# Redesigning a nanobody against a Hyphomicrobiales monooxygenase family protein

The target is an antibiotic biosynthesis monooxygenase family protein from Hyphomicrobiales.

Target sequence: MQCIAAKEQTREVATEVTVINKFAISPEAIDAFLAEFRAHRDLLAAQPGFLDGALYRKVDGPGRFTIVNLARWGSVEALRSARDALVRAYAARGEDPSSAYRRLGVEADLATYQALESY

Starting nanobody, numbered sequentially rather than by an antibody scheme: EVQLVESGGGVVQPGGSLRLSCAASGSTLDILLMAWYRQAPGKQRELVALIFKNGRTESADSVKGRFTISRVNAKDTVYLQMNSLRPEDTALYYCYMIFRDGLTTERYWGQGTLVTVSS

Computed backbone of the complex, before any changes:
Amino acid sequence: MQCIAAKEQTREVATEVTVINKFAISPEAIDAFLAEFRAHRDLLAAQPGFLDGALYRKVDGPGRFTIVNLARWGSVEALRSARDALVRAYAARGEDPSSAYRRLGVEADLATYQALESY
Amino acid sequence: EVQLVESGGGVVQPGGSLRLSCAASGSTLDILLMAWYRQAPGKQRELVALIFKNGRTESADSVKGRFTISRVNAKDTVYLQMNSLRPEDTALYYCYMIFRDGLTTERYWGQGTLVTVSS
Repeated sequence: MQCIAAKEQTREVATEVTVINKFAISPEAIDAFLAEFRAHRDLLAAQPGFLDGALYRKVDGPGRFTIVNLARWGSVEALRSARDALVRAYAARGEDPSSAYRRLGVEADLATYQALESY
Repeated sequence: EVQLVESGGGVVQPGGSLRLSCAASGSTLDILLMAWYRQAPGKQRELVALIFKNGRTESADSVKGRFTISRVNAKDTVYLQMNSLRPEDTALYYCYMIFRDGLTTERYWGQGTLVTVSS
């Protein structure tokens, strides 16, 4: 009885999501982008429900994205609240979260995923 | 195609009241934040008040208790109720919004509406 209930209770815990943001950036813009991105990342990572993240640089391959960031969140609700804090911080400067992307000519592919499986 | 239309500016005596309005129009927008800014002659543009998608609001310390931002959710219209007006509130008032456009965010400024507080 308790084993079955424990599995159901475990499955009812808020579902983690992973934000995977991909950026196509010219070589001339990479340093400026990373400076803006690290400030952006630090604000989000301080918010409730942030779990961890990783930032990747492409080293090989024909793919067009040069930088990829992964960020895990404890729930979609936590992610939504963190995005409000981000929007607020940028609004204080008369900007929006994508302002740096436009200024630097960065193309972004932004999406949120749920793990299907680990292997 | 996106438009912000401000109205309600004018000339008022000290201690008076005005209500500014700002209507967002265009295609269906996922509005994340709407705000009022102001710029007095010779000064930098400053945030006055903002309202998030979820209805939470914030105001600058200089106007707290005197100005109130509000929204009619179904119409994407925000108001700034300005009470106990002072000569130092004289400025060009701008409506501002951040919205999601596809994969990224965008920002939009209104044209401004003039508020003059004088005897």

All structures and binding outcomes here are computed predictions, with nothing measured in an assay.

Round 1. What does L50V+T104N do to the starting design? Result: predicted affinity falls sharply. Originally, the binder's L50 in CDR2 rests against target R88, and its T104 in CDR3 against target S98. The variant cannot be placed reliably on the target, so its contacts are unknown and neither substitution can be singled out. The starting design stays.

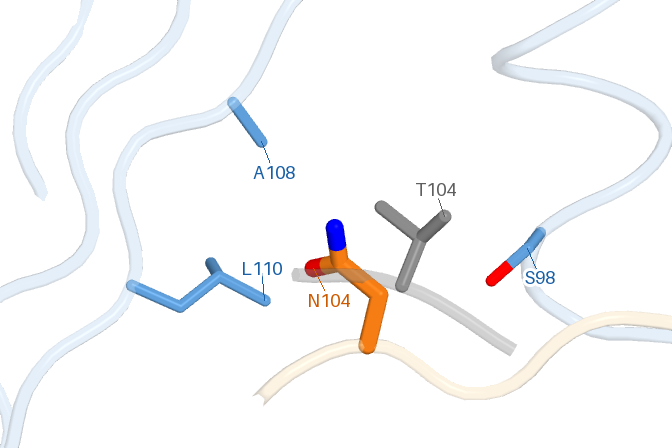
T104N beside target S98, A108 and L110, with the old side chain in gray, the new one in orange and target residues in blue. Throughout, dashed lines are the polar contacts of just the one model drawn; the text counts only contacts that most of the models share.

Round 2. How does E106Y+R107G fare in CDR3? Result: it comes out ahead in the prediction and becomes the best design so far. The binder's Y106 still lies against target R102, without the glutamate's salt bridge. Its R107 had salt bridges to target E95 and D96 but sat near the positive R102; glycine simply hydrogen bonds to D96 through its backbone. Binder L103 also gains contact with target L110. Relief of charge repulsion may help offset the lost salt bridges.

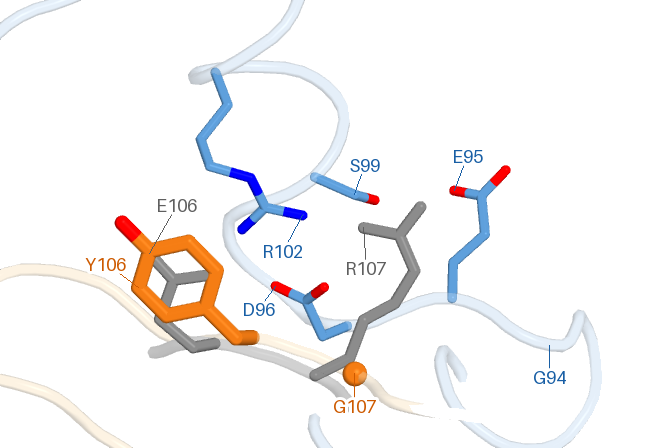
E106Y+R107G with target G94, E95, D96, S99 and R102.

Round 3. What follows from L103R+G107R? Result: predicted binding is greatly reduced. The pair puts a charge where binder L103 touched the hydrophobic target L110, and restores arginine where binder G107 bonded to target D96. No dependable complex emerges. The starting design accommodated R107, which casts suspicion on L103R without proving it responsible.

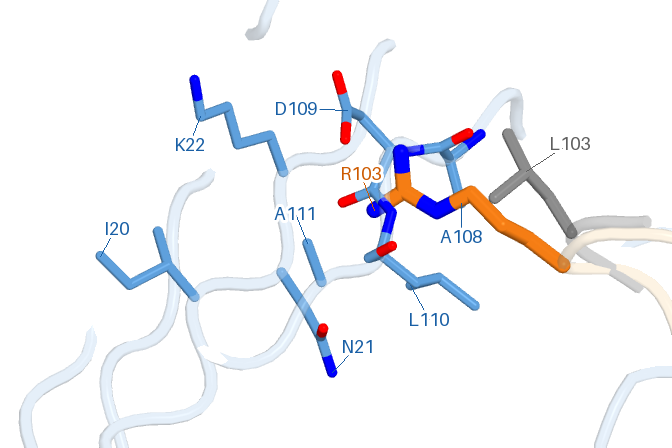
L103R overlaid on the earlier design's pose, near target K22, A108, D109 and L110.

Round 4. What about larger aromatics in CDR3, Y96W+I98Y? Result: the pair is predicted to be strongly deleterious. Binder Y96 sat against target A91 and G94 and hydrogen bonded to the E95 backbone, while binder I98 touched target A91 and D96. The extra bulk may not fit so near the target's main chain, though the variant's placement is too uncertain to tell.

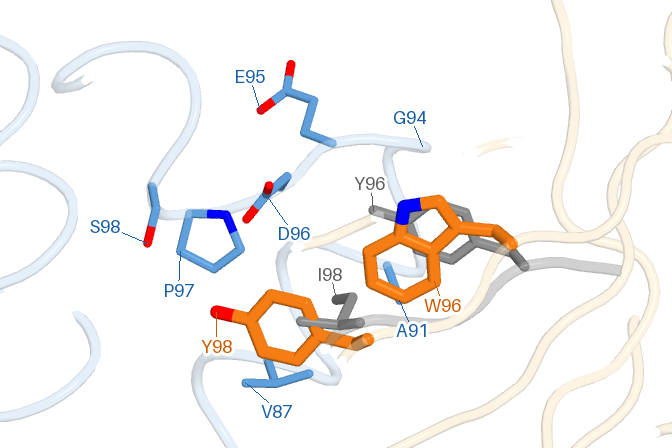
Y96W+I98Y with target V87, A91 and the stretch from G94 to S98.

Round 5. Where does L50E+Y96G land? Result: far behind in the prediction, with no settled binding position. Glycine removes the binder ring that covered target A91 and G94, along with its hydrogen bond. Glutamate at binder position 50 could in principle pair with target R88, which the leucine touched, but nothing shows that it does.

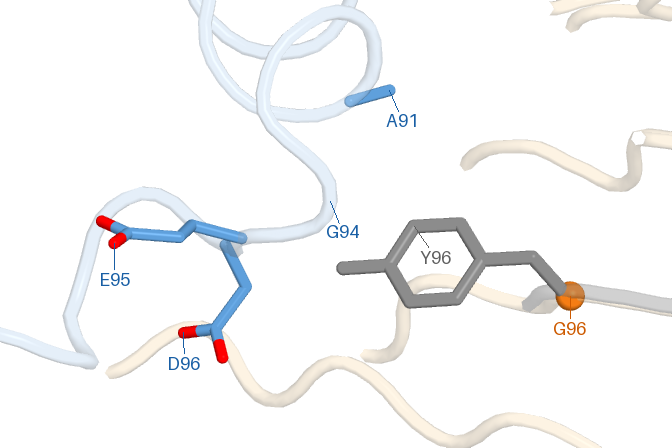
Y96G laid onto the earlier pose, beside target A91, G94, E95 and D96.

Round 6. How does the design respond to F52N+Y96N? Result: predicted affinity drops steeply. The binder's F52 in CDR2 leaned on the target helix at D84 and R88, and its Y96 on target A91 and G94. Small, polar asparagines probably cannot replace those broad ring surfaces, although there is no trustworthy structure to confirm it.

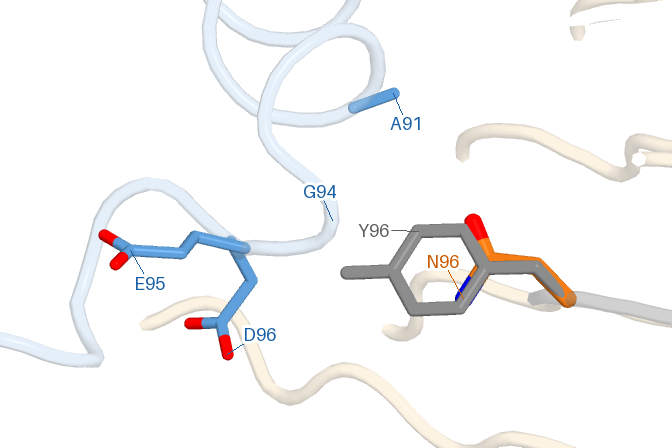
Y96N superimposed on the earlier pose, with target A91, G94, E95 and D96.

Round 7. What is the effect of E58N+T104D? Result: it is predicted to weaken binding severely. Binder E58 in CDR2 formed a salt bridge with target R88, which neutral asparagine cannot do, and binder T104 hydrogen bonded to target S98. Either change could matter, as the prediction leaves the new interface unresolved.

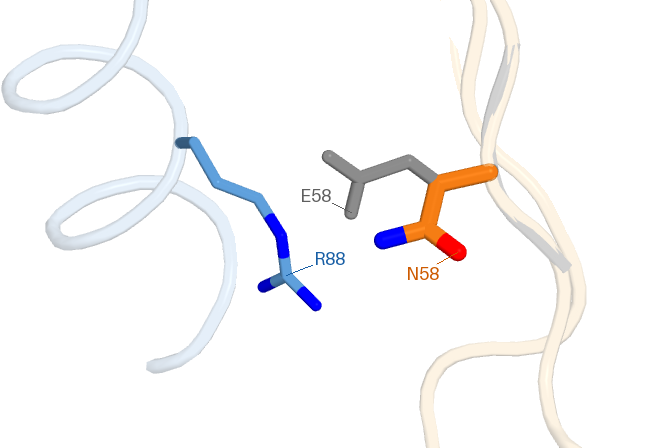
E58N set on the earlier pose, next to target R88.

Round 8. What happens with L50G+F52Y in CDR2? Result: predicted binding is much reduced, and no clear docking arrangement appears. Both original binder residues pressed against target R88, with F52 also reaching target D84. Deleting the leucine side chain and adding a hydroxyl to the ring may disrupt the nonpolar support around that arginine.

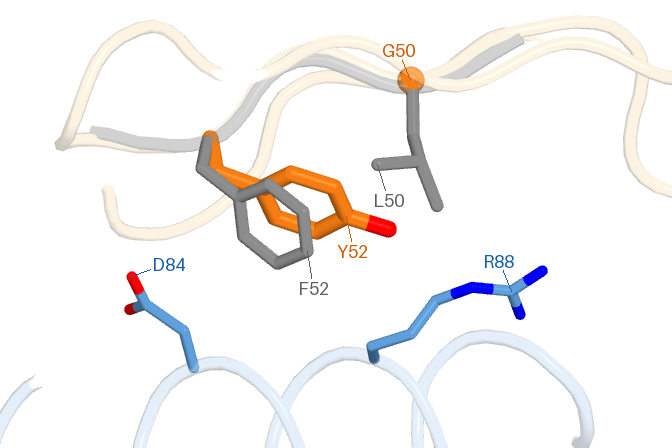
L50G+F52Y overlaid on the earlier pose, with target D84 and R88.

Round 9. What does L103V do alone? Result: predicted affinity rises, and the substitution joins E106Y+R107G in the best design so far. Leucine at this CDR3 position touched target L110, whereas valine meets both A108 and L110 on the target strand. Binder T104 also trades its hydrogen bond with target S98 for contact with R102. The shorter, branched side chain seems to seat the loop more snugly.

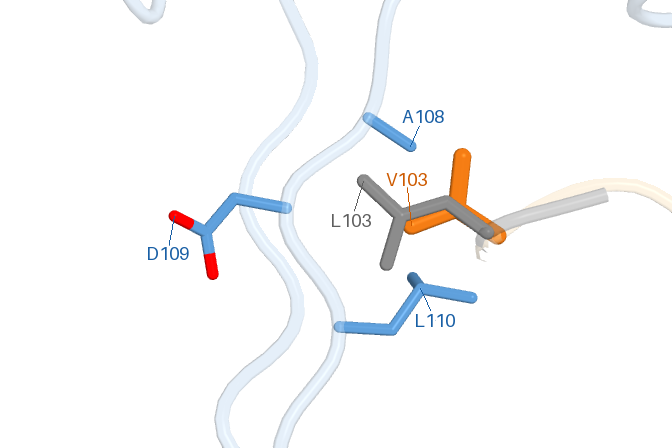
L103V against target A108, D109 and L110.

Round 10. How does L33W play out in CDR1? Result: it comes out far behind in the prediction. Binder L33 nestled against V87 and A91 on the target helix. The variant has no reliable placement, but tryptophan is also hydrophobic, so its size and shape are the likelier problem.

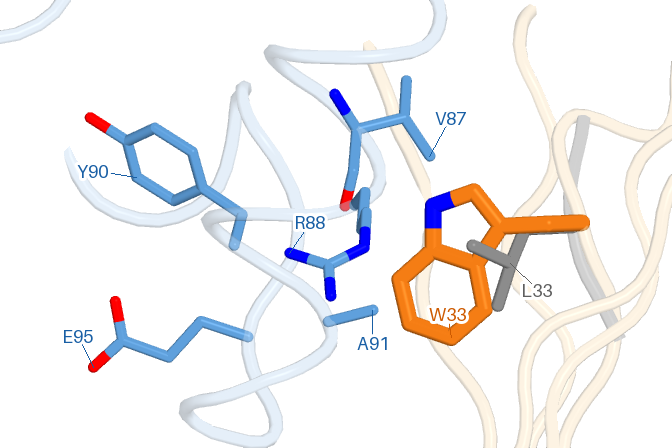
L33W laid onto the earlier pose, among target V87, R88, Y90, A91 and E95.

Round 11. What comes of T104F+G107N? Result: the pair is predicted to strengthen binding greatly, and both substitutions are carried forward. Where binder T104 touched only target R102, phenylalanine spreads across target S98, Y101, R102 and V106. Binder N107 keeps the backbone hydrogen bond to target D96, adds one from its side chain, and lies against E95 and D96. Binder I98 gains target V87, while framework W109 leaves target G94. Both the ring's wider coverage and the neutral amide's bonding plausibly contribute.

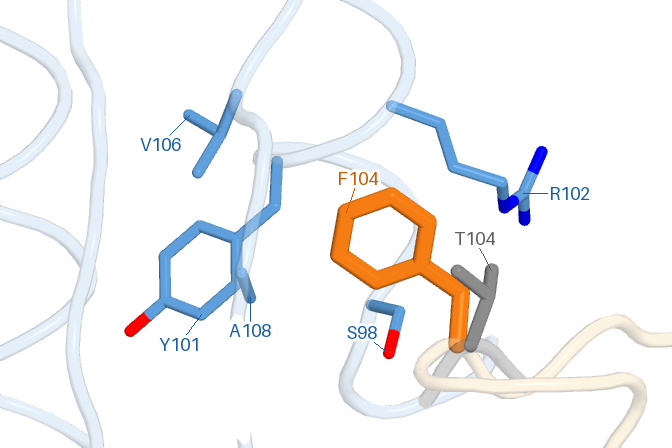
T104F with target S98, Y101, R102, V106 and A108.

Round 12. What about the chemically similar replacements L50I+F52Y? Result: predicted binding is reduced relative to the best design so far. The binder's I50 still meets target R88, but its Y52 touches only target D84, losing the phenylalanine's contact with R88. Thinner coverage of that arginine may be the cost, even though binder W109 regains target G94.

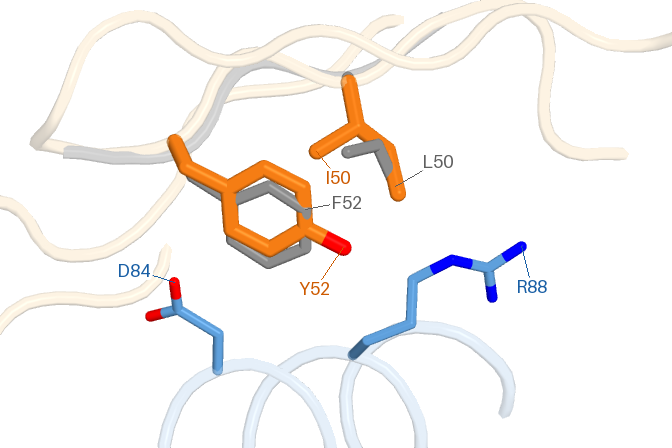
L50I+F52Y beside target D84 and R88.

Round 13. How does F104E+Y106W compare? Result: predicted affinity falls a long way. Binder E104 forms a salt bridge with target R102 but gives up the ring's contacts with target S98, Y101 and V106. Binder W106 rests on R102 as the tyrosine did. This suggests that filling the patch at position 104 is worth more than pairing a charge there.

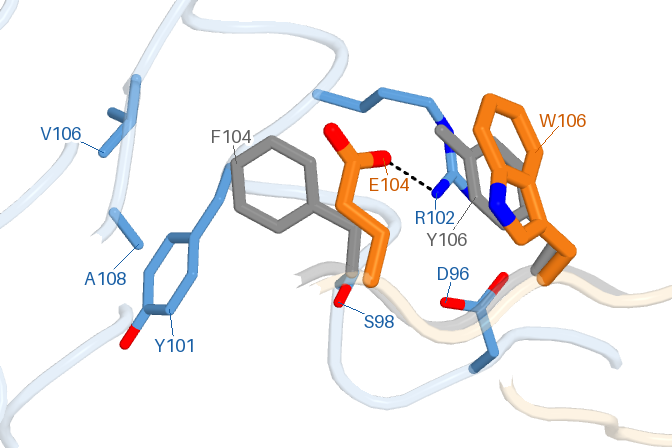
F104E+Y106W with target D96, S98, Y101, R102, V106 and A108.

Round 14. What does L32Y bring to CDR1? Result: it is predicted to be deleterious. The binder touches target V87 with either leucine or tyrosine here, so the contacts do not explain the difference. Leucine stays.

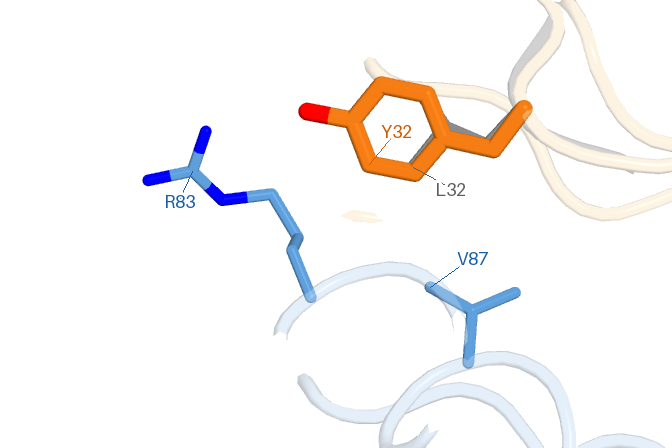
L32Y near target R83 and V87.

Round 15. Where does I98V+N107H leave the design? Result: far behind in the prediction, without a convincing complex. Binder I98 spanned target V87, A91 and D96, and binder N107 hydrogen bonded to target D96. Valine has less reach and histidine positions its donors differently, so either might loosen the hold around that aspartate.

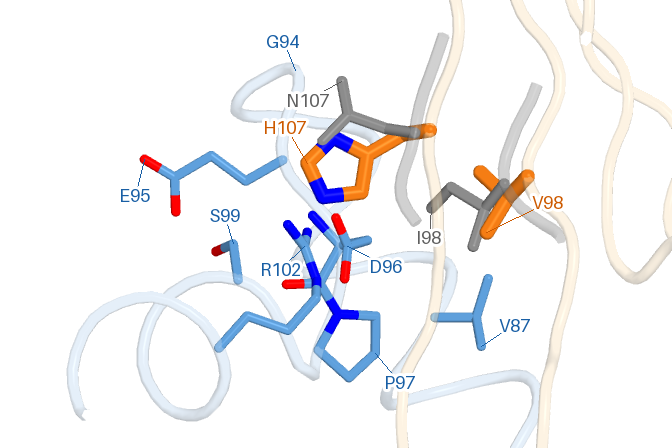
I98V+N107H superimposed on the earlier pose, with target V87, E95, D96 and R102 among the residues drawn.

Round 16. What happens with L50R+V103M? Result: predicted binding is heavily reduced. Arginine puts a positive charge where binder L50 met the positive target R88, and methionine replaces the compact valine that fitted target A108 and L110. Repulsion and a poorer fit are reasonable guesses, but the variant's position on the target is undetermined.

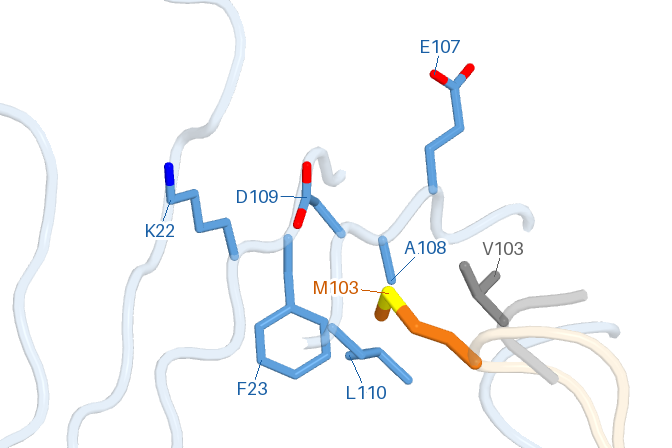
V103M set on the earlier pose, near target K22, F23 and E107 through L110.

Round 17. What does T105V do by itself? Result: it is predicted to weaken binding greatly. Binder T105 in CDR3 used its hydroxyl to hydrogen bond with target D96 and S98. Valine keeps contact with target P97 and backbone bonding to S98, but loses the side-chain bonds. Binder N107 also shifts its hydrogen bonds from target D96 to the G94 and E95 backbone. Since the two side chains are nearly the same shape, the hydroxyl appears to organize this region.

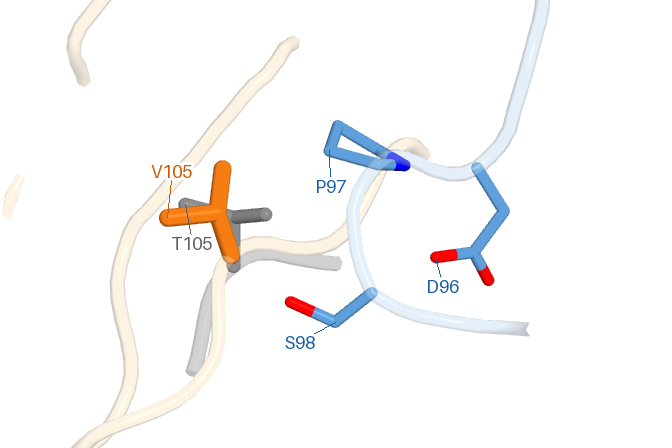
T105V with target D96, P97 and S98.

Round 18. How does N54F+T105G fare? Result: predicted affinity falls sharply. In CDR2, binder N54 only grazed target D84, and phenylalanine now lies against target R80. Binder G105 retains backbone bonds to target S98 and R102 but no longer engages D96 or P97, and binder N107 again loses its bonds to D96. The resemblance to T105V points to the missing threonine.

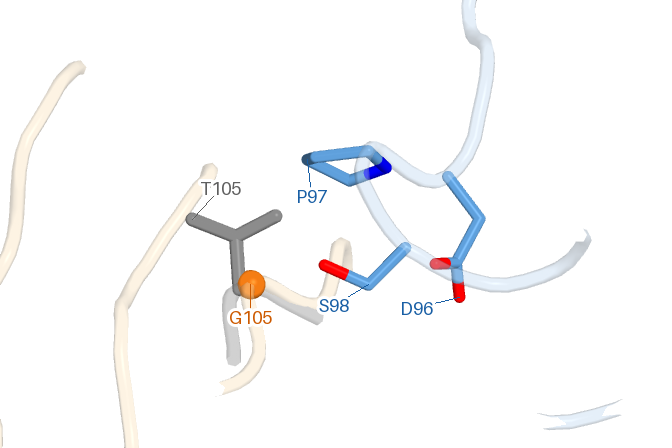
T105G beside target D96, P97 and S98.

Round 19. What is the effect of T105Q+Y106D? Result: the pair is predicted to be strongly deleterious. Binder Q105 is polar, yet it fails to reproduce threonine's side-chain bonds to target D96 and S98, perhaps because it is too long. Binder D106 gains a salt bridge with target R102 but sits near the negative target D96, and binder F104 loses contact with R102. Both substitutions may carry a cost.

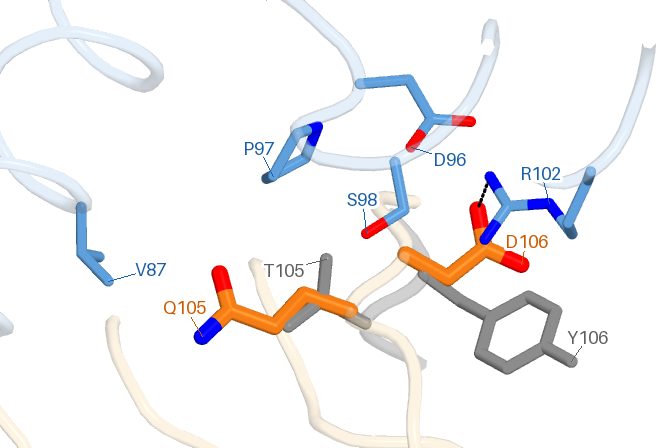
T105Q+Y106D with target V87, D96, P97, S98 and R102.

The best design overall is the one from round 11, which differs from the start by L103V+T104F+E106Y+R107N. Its predicted binding is greatly improved, and its interface is modelled with confidence.

Final sequence: EVQLVESGGGVVQPGGSLRLSCAASGSTLDILLMAWYRQAPGKQRELVALIFKNGRTESADSVKGRFTISRVNAKDTVYLQMNSLRPEDTALYYCYMIFRDGVFTYNYWGQGTLVTVSS

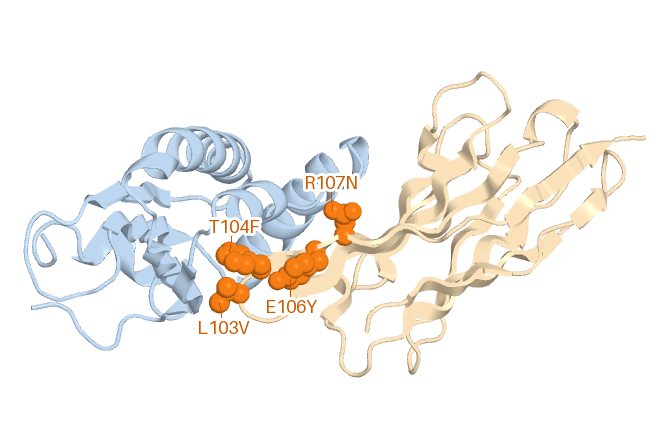
The whole final complex, with the target in pale blue, the binder in pale orange and the side chains that differ from the start as orange spheres.

What does this target want from a binder? Around target D96 and S98, the predictions favor small, neutral hydrogen bonding side chains. Binder T105 is the clearest case, since even exchanging its hydroxyl for a methyl is costly, and binder N107 bonds to the same aspartate. Nonpolar contacts from CDR3 surround this polar center: a compact V103 on target A108 and L110, an aromatic F104 across target Y101, R102 and V106, and Y106 against R102. Of the retained substitutions, only L103V shows its predicted benefit in isolation.

Along the target helix from D84 to A91, the predictions favor the original residues. The binder's aliphatic L32, L33 and I98 cover target V87 and A91, while its Y37 and Y96 hydrogen bond to the target backbone at A91 and E95. Target R88 is held by the binder's hydrophobic L50 and F52 and its acidic E58.

The predictions argue against bulky aromatics at binder positions 32 and 33, and against replacing T105. With less certainty, because the substitutions come in pairs, they also disfavor disturbing binder L50, F52, E58, Y96 or I98, or placing charges at 103, 104, 106 or 107. Salt bridges to target D96 or R102 are tempting, but the designs that come out ahead in the prediction meet those residues with neutral hydrogen bonds and close packing.